Student: The target is an AraC family transcriptional regulator from Burkholderiaceae, possibly just one domain of it: MARAFLTHQQIFDQSVEHLLSQGGASLLPRGGGAYRGRCGGCPVGALVRPNDYRTSMEGVPVRFVIAEAVRIPGYMDAGVAALKRALLRARINIYSRETIELLSCLQNVHDVFGIWEWNDRLRSIARQFGLSTHSLMRAA

The starting minibinder has 78 residues: SKKEKLKAAIRAIYDALIEQVDASDLSDEKKEKLKKEGKRFLDGFLERIDNEPGFDFDQKVFLFIDAFNNIFNEYKKQ

Computed backbone of the complex, before any changes:
């Protein structure tokens, strides 16, 4: 029996809880956000089961899971394949463009924005995707 | 330096992205709000480059563009 995919609300809430608990970006030694680093990971990394994590995923933006949306460099093929598999096993509908867009927005909060901007960015994502911000209220 | 080259590239890319905002069919009010938010994003991004021990040049360029476009898409959906 196939398990149901996570809803966008579940994805958002888990990402918020992860980011606020971690309290800072997790970066690779050579820069850039990590799926699994020394101090935690990005919210997409937090959704991936530990046994499904592969180091080839590092440096691969989650947006690359949408083949039609982005031309993928060949050296990233293994990382994209690992990421697709890991996300499917985590009950993420990788065939939904809107779901991958949500994940990309959440990953960018961690990877691109400073911690002082995270609350505002997460509220903006919630508005864009029609999601409840209840999980942000508990962290306040 | 590598940091200064990256910051110069990011500023040039920002200018090109603002030209796209100006050419869009967003209302003047939305364009002004987007430019204000985009400027805050640019300034924070440049500051973090200064404070990072290292970076991949091409990855930073991609992430800036991708994140700016995510912001742009928020205003297009309003």
């Amino acid at each position: 029996m196939a398990r149901a995919f996570l809803t966008h609300q579940q994805i958002f809430d888990q990402s918020v809880e992860h980011l606020l608990s971690q309290g800072g970006a997790s970066l690779l030694p050579r820069g850039g956000g990590a799926y699994r680093g020394r101090c935690g990971g990005c919210p997409v990394g937090a959704l991936v089961r530990p046994n499904d994590y592969r180091t080839s995923m590092e440096g691969v933006p989650v947006r690359f899971v949408i083949a039609e949306a982005v031309r993928i460099p060949g050296y990233m093929d293994a990382g994209v394949a690992a990421l697709k598999r890991a996300l499917l096993r985590a009950r993420i509908n990788i065939y939904s463009r809107e779901t991958i867009e949500l994940l990309s927005c959440l990953q960018n909060v961690h990877d691109v924005f400073g911690i002082w901007e995270w609350n505002d960015r997460l509220r903006s994502i919630a508005r864009q995707f029609g999601l409840s911000t209840h999980s942000l209220m508990r962290a306040a | 330096s590598k940091k200064e080259k990256l910051k110069a590239a990011i500023r040039a890319i920002y200018d090109a992205l603002i030209e796209q905002v100006d050419a869009s069919d967003l209302s003047d009010e939305k364009k002004e709000k987007l430019k204000k938010e985009g400027k805050r994003f640019l300034d924070g991004f440049l500051e973090r480059i200064d404070n990072e021990p290292g970076f991949d040049f091409d990855q930073k360029v991609f992430l800036f563009i991708d994140a700016f476009n995510n912001i742009f898409n928020e205003y297009k959906k309003q």

Where do they meet?

Tutor: The binder's second and third helices cover a hydrophobic patch at target Val112 and Phe113. Nearby, the target offers polar Ser104 and Asn108, charged Arg63 and Arg121, another nonpolar surface at Pro61 and Phe64, and a loop around Arg30. All structures and binding changes here are computed, with no confirmation by measurement.

Student: What does E37W do?

Tutor: Predicted affinity falls. Binder Glu37, on helix 2, forms a salt bridge with target Arg121, which bulky, uncharged tryptophan cannot replace. That is a likely cause, though the mutant has no reliably modelled position on the target. The starting sequence remains the working design.

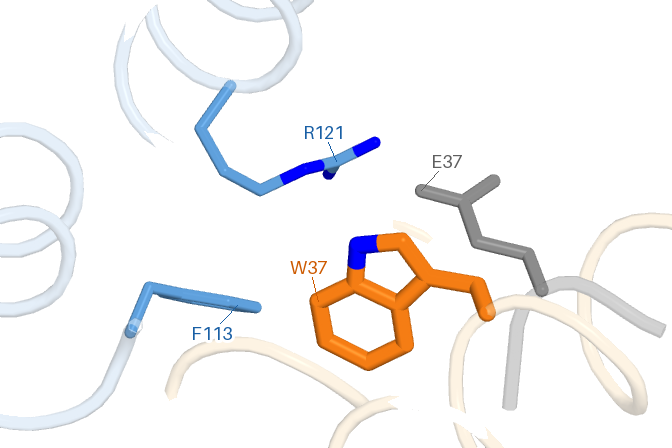
E37W overlaid on the earlier pose, with the old side chain gray, the new one orange, and target Phe113 and Arg121 blue. In every panel, a dashed line is a polar contact in that particular model; some don't hold up in repeat predictions, and the text doesn't count them.

Student: And P53E+E74N?

Tutor: This is a better predicted binder and becomes the working design. Binder loop position 53 has no consistent target contact before or after. On helix 3, Asn74 gives up glutamate's salt bridge to target Arg121 and its packing on Ser124, but still hydrogen-bonds to Ser124 and rests against Gln128. Binder Asn70 gains a hydrogen bond to target Ser104, while some packing elsewhere disappears. These mixed changes don't clearly explain the gain.

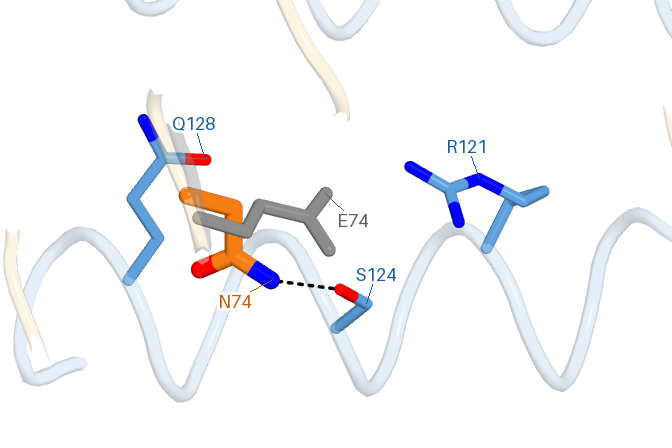
E74N beside target Arg121, Ser124 and Gln128.

Student: How does E37N+F41A+D56R fare?

Tutor: Predicted affinity falls sharply, and no dependable complex emerges. The substitutions remove the charge paired with target Arg121 and the ring covering target Val112 and Phe113. They also turn binder Asp56, a salt-bridge partner of target Arg30, positive. Any of these could contribute.

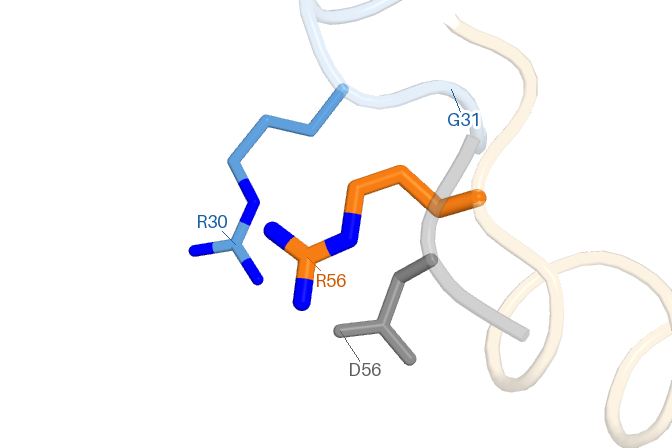
D56R overlaid on the earlier pose, near target Arg30 and Gly31.

Student: What about F41Y+A67G?

Tutor: The pair is predicted to impair binding severely, leaving the pose uncertain. Tyrosine adds a hydroxyl where binder Phe41 meets the hydrophobic patch. Glycine removes the methyl that binder Ala67 sets against target Asn108 and Val112, and may loosen helix 3. Their effects can't be separated.

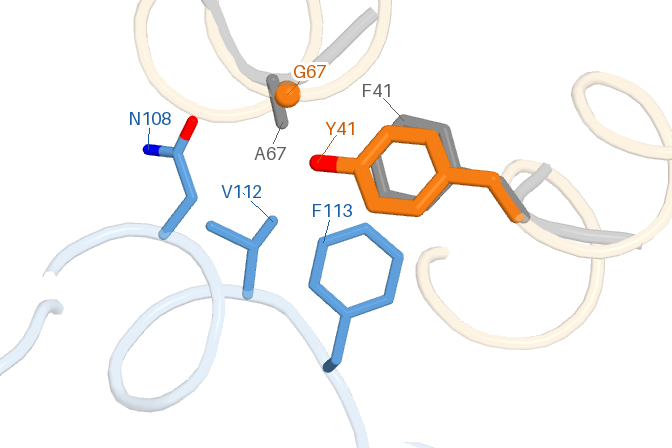
F41Y+A67G overlaid on the earlier pose, with target Asn108, Val112 and Phe113.

Student: What happens with A67L alone?

Tutor: It is a far poorer predicted binder, with no trustworthy placement. Leucine suits nonpolar surfaces in general, but helix 3 probably lies too close to target Asn108 and Val112 here to accommodate it.

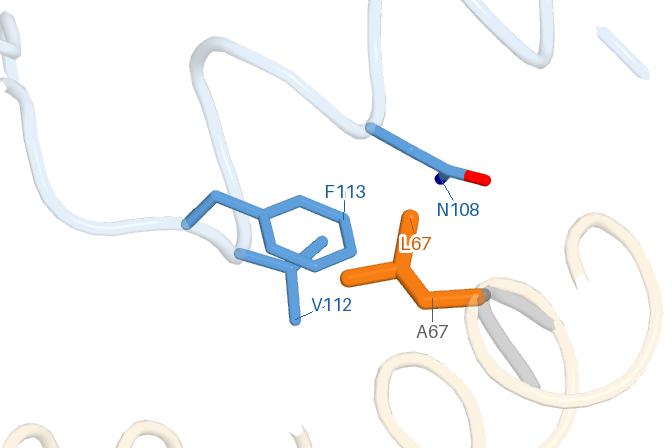
A67L overlaid on the earlier pose, facing target Asn108, Val112 and Phe113.

Student: And R40M+R48S+G54E+N70T?

Tutor: Predicted affinity falls a long way, and the new contacts are unresolved. In the working design, Arg40 and Gly54 have little or no target contact. Binder Arg48, however, hydrogen-bonds to target Val112's backbone and pairs with Glu117, while binder Asn70 hydrogen-bonds to target Arg63, Ser104 and Asn108. Short serine and branched threonine may fail to reproduce those links, though neither is tested alone.

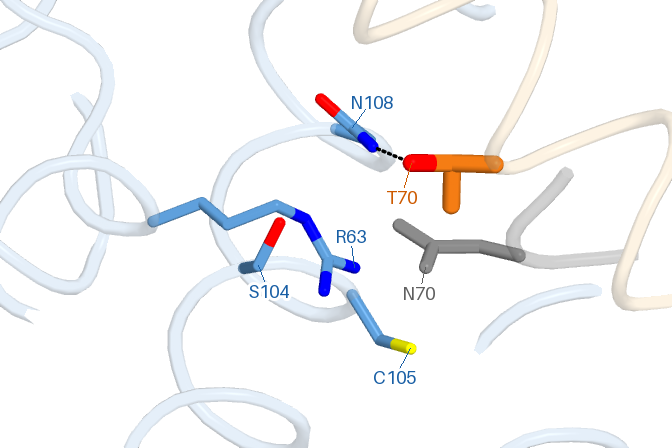
N70T among target Arg63, Ser104, Cys105 and Asn108.

Student: What comes of F55Q+D56Y+F62S+N74Q?

Tutor: This mutant is a much poorer predicted binder and can't be placed with confidence. Binder Phe55 only grazes the target's Arg30 loop, but Asp56 bonds to it, and binder Phe62 lies against target Pro61 and Phe64. Losing that charge or ring could matter, as could lengthening binder Asn74 beside target Ser124.

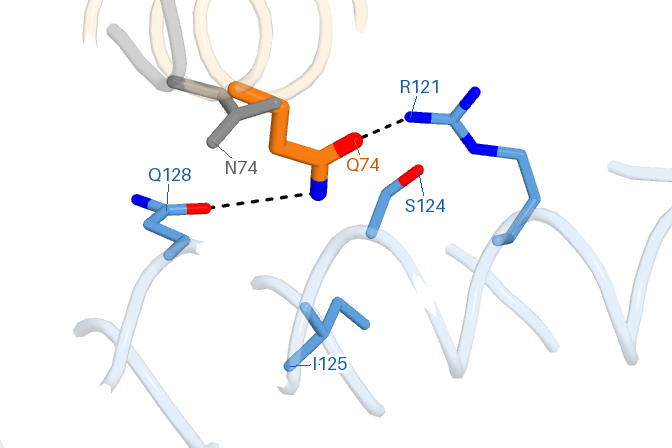
N74Q with target Arg121, Ser124, Ile125 and Gln128.

Student: How about A67S?

Tutor: It is predicted to impair binding greatly, with no settled pose. Serine adds only a hydroxyl, but burying that group near target Val112 may be costly, and serine favors helices less than alanine does. Together with the leucine result, this suggests position 67 needs to be both small and nonpolar.

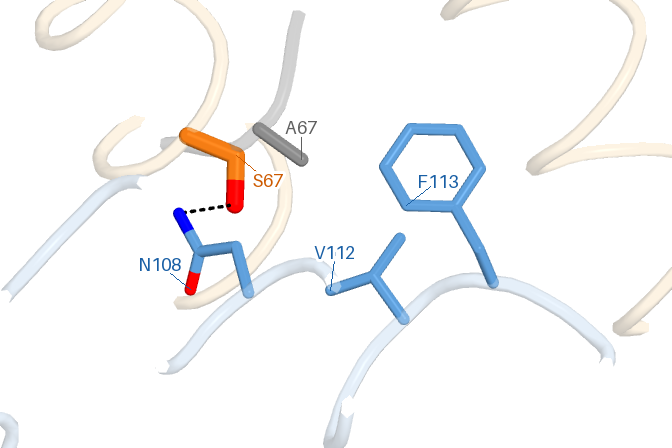
A67S next to target Asn108, Val112 and Phe113.

Student: What does D56Y do by itself?

Tutor: Predicted affinity falls steeply. Binder Asp56 holds target Arg30 through a salt bridge and a hydrogen bond between backbones. Tyrosine lacks the charge and may distort the binder's loop, although the modelled complex is too uncertain to show this.

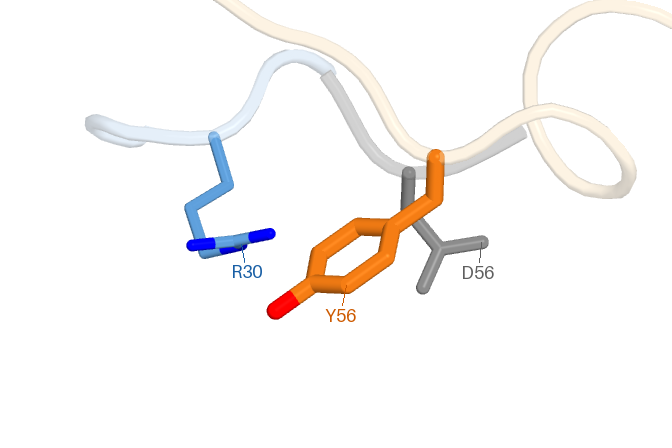
D56Y beside target Arg30.

Student: And Q59L?

Tutor: Predicted affinity rises, so Leu59 enters the working design. Glutamine at this helix 3 position merely brushes target Gly31, Gly32 and Gly59, whereas leucine settles against target Pro61, whose nonpolar ring probably suits it better. Binder Ala67 and Ile71 also regain contact with target Phe113, though binder Asp56 and Asn70 lose some hydrogen bonding.

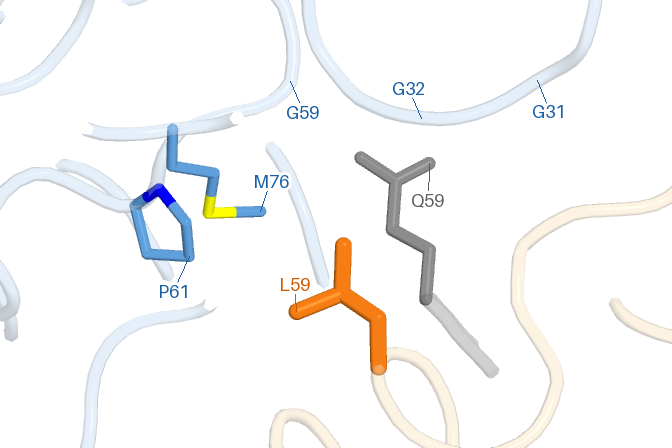
Q59L near target Gly31, Gly32, Gly59, Pro61 and Met76.

Student: What is the effect of I71F?

Tutor: The result is a far poorer predicted binder. Binder Ile71, on helix 3, nestles against target Phe113. The larger, rigid ring may crowd that junction, but there is no reliable pose to check.

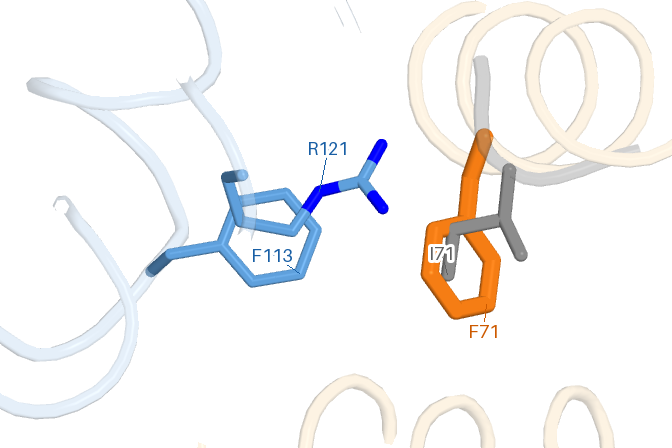
I71F with target Phe113 and Arg121.

Student: What about F41R+F62Q+I71L+K77R?

Tutor: Together they are predicted to impair binding heavily, and the arrangement becomes unclear. Charged or polar groups replace the rings against target Val112, Phe113 and Phe64, plausibly sacrificing hydrophobic burial. The substitutions at 71 and 77 also reshape side chains touching target Phe113 and Gln128, so no single cause is established.

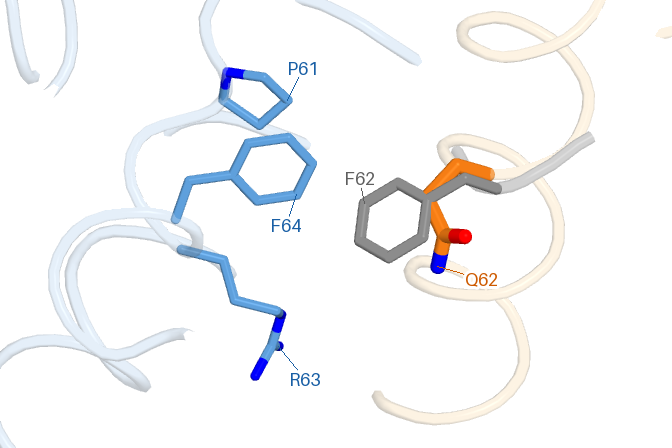
F62Q overlaid on the earlier pose, near target Pro61, Arg63 and Phe64.

Student: How does L59M do?

Tutor: It is predicted to improve binding and is carried forward. Methionine touches target Pro61 just as leucine does. Its flexibility might ease the fit, but the contacts don't account for the difference.

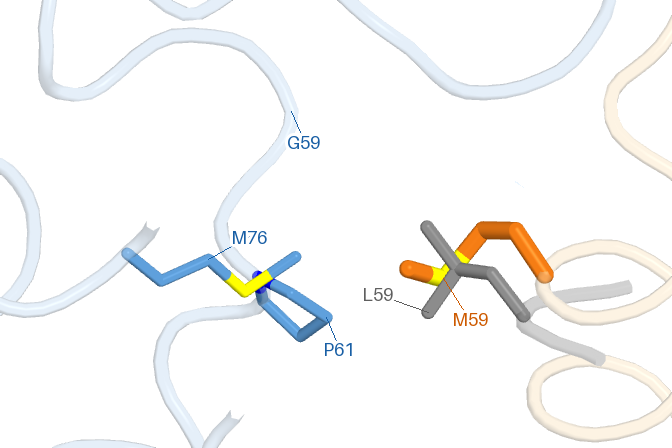
L59M beside target Gly59, Pro61 and Met76.

Student: And E52M+K60R+I65T?

Tutor: Predicted affinity rises, and all three join the working design. None of the old side chains engages the target consistently. Now Met52, in the binder's loop, lies against target Gly31, and binder Arg60 hydrogen-bonds to that glycine's backbone. Binder Thr65 still makes no steady contact. Glycine leaves its backbone accessible, so either new contact could help.

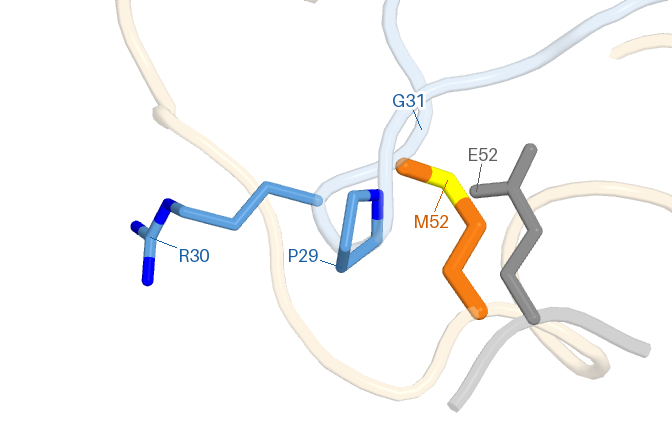
E52M alongside target Pro29, Arg30 and Gly31.

Student: What happens with E37D+N51K+M59L+L63Q?

Tutor: This better predicted binder becomes the working design. Binder Asp37 preserves the salt bridge to target Arg121, and Lys51 just skims target Pro29. Leu59 now reaches target Phe64 and Met76 as well as Pro61, while binder Gln63 retains leucine's contact with target Val112. Binder Arg48 and Glu53 gain hydrogen bonds to the backbones of target Asp111 and Pro29, respectively, although binder Phe45 and Ala67 lose touch with Val112. Since methionine wins the isolated comparison at 59, the return to leucine can't simply take the credit.

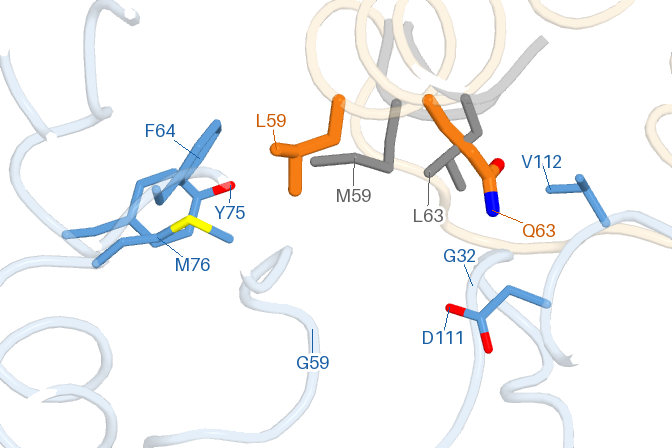
M59L+L63Q with surrounding target residues, including Phe64, Met76, Asp111 and Val112.

Student: What about N73E?

Tutor: Predicted affinity is essentially unchanged, so the working design keeps Asn73. That helix 3 residue hydrogen-bonds to target Glu101, whereas glutamate only grazes target Gln128. Other contacts shift too, so the lost bond may be either unimportant or compensated.

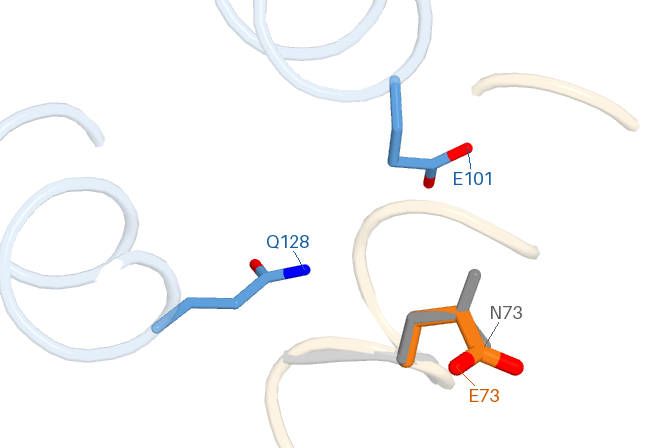
N73E near target Glu101 and Gln128.

Student: Which design comes out best overall?

Tutor: The one carrying E37D+N51K+E52M+P53E+Q59L+K60R+L63Q+I65T+E74N. It is a far better predicted binder than the start, with a confidently modelled interface: SKKEKLKAAIRAIYDALIEQVDASDLSDEKKEKLKKDGKRFLDGFLERIDKMEGFDFDLRVFQFTDAFNNIFNNYKKQ

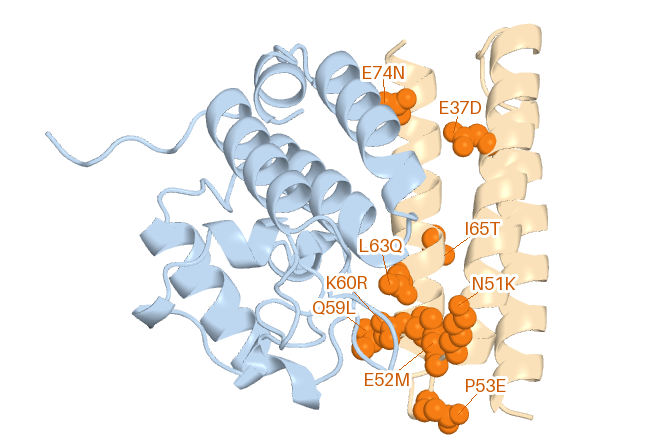
The final complex, with the target pale blue, the binder pale orange, and side chains that differ from the start as orange spheres.

Student: So what does this target want from a binder?

Tutor: The predictions favor a closely fitted nonpolar center: binder Phe41 and Ile71 on the target's Val112 and Phe113 patch, with small Ala67 against Asn108. On the surface around target Pro61 and Phe64, they favor leucine or methionine at binder position 59, alongside Phe62.

Around these, the favored design keeps an acid at 37 for target Arg121, Arg48 for the target backbone, and Asp66 and Asn70 for target Ser104 and Asn108. Binder Met52, Glu53 and Arg60 engage the target loop from Pro29 to Gly31, and binder Asp56 ends up hydrogen-bonded to target Tyr75. Many of these preferences rest only on contacts or combined substitutions.

The clearest predicted warnings come from single substitutions: avoid extra bulk or a hydroxyl at 67, phenylalanine at 71, and large aromatic replacements for the acids at 37 and 56.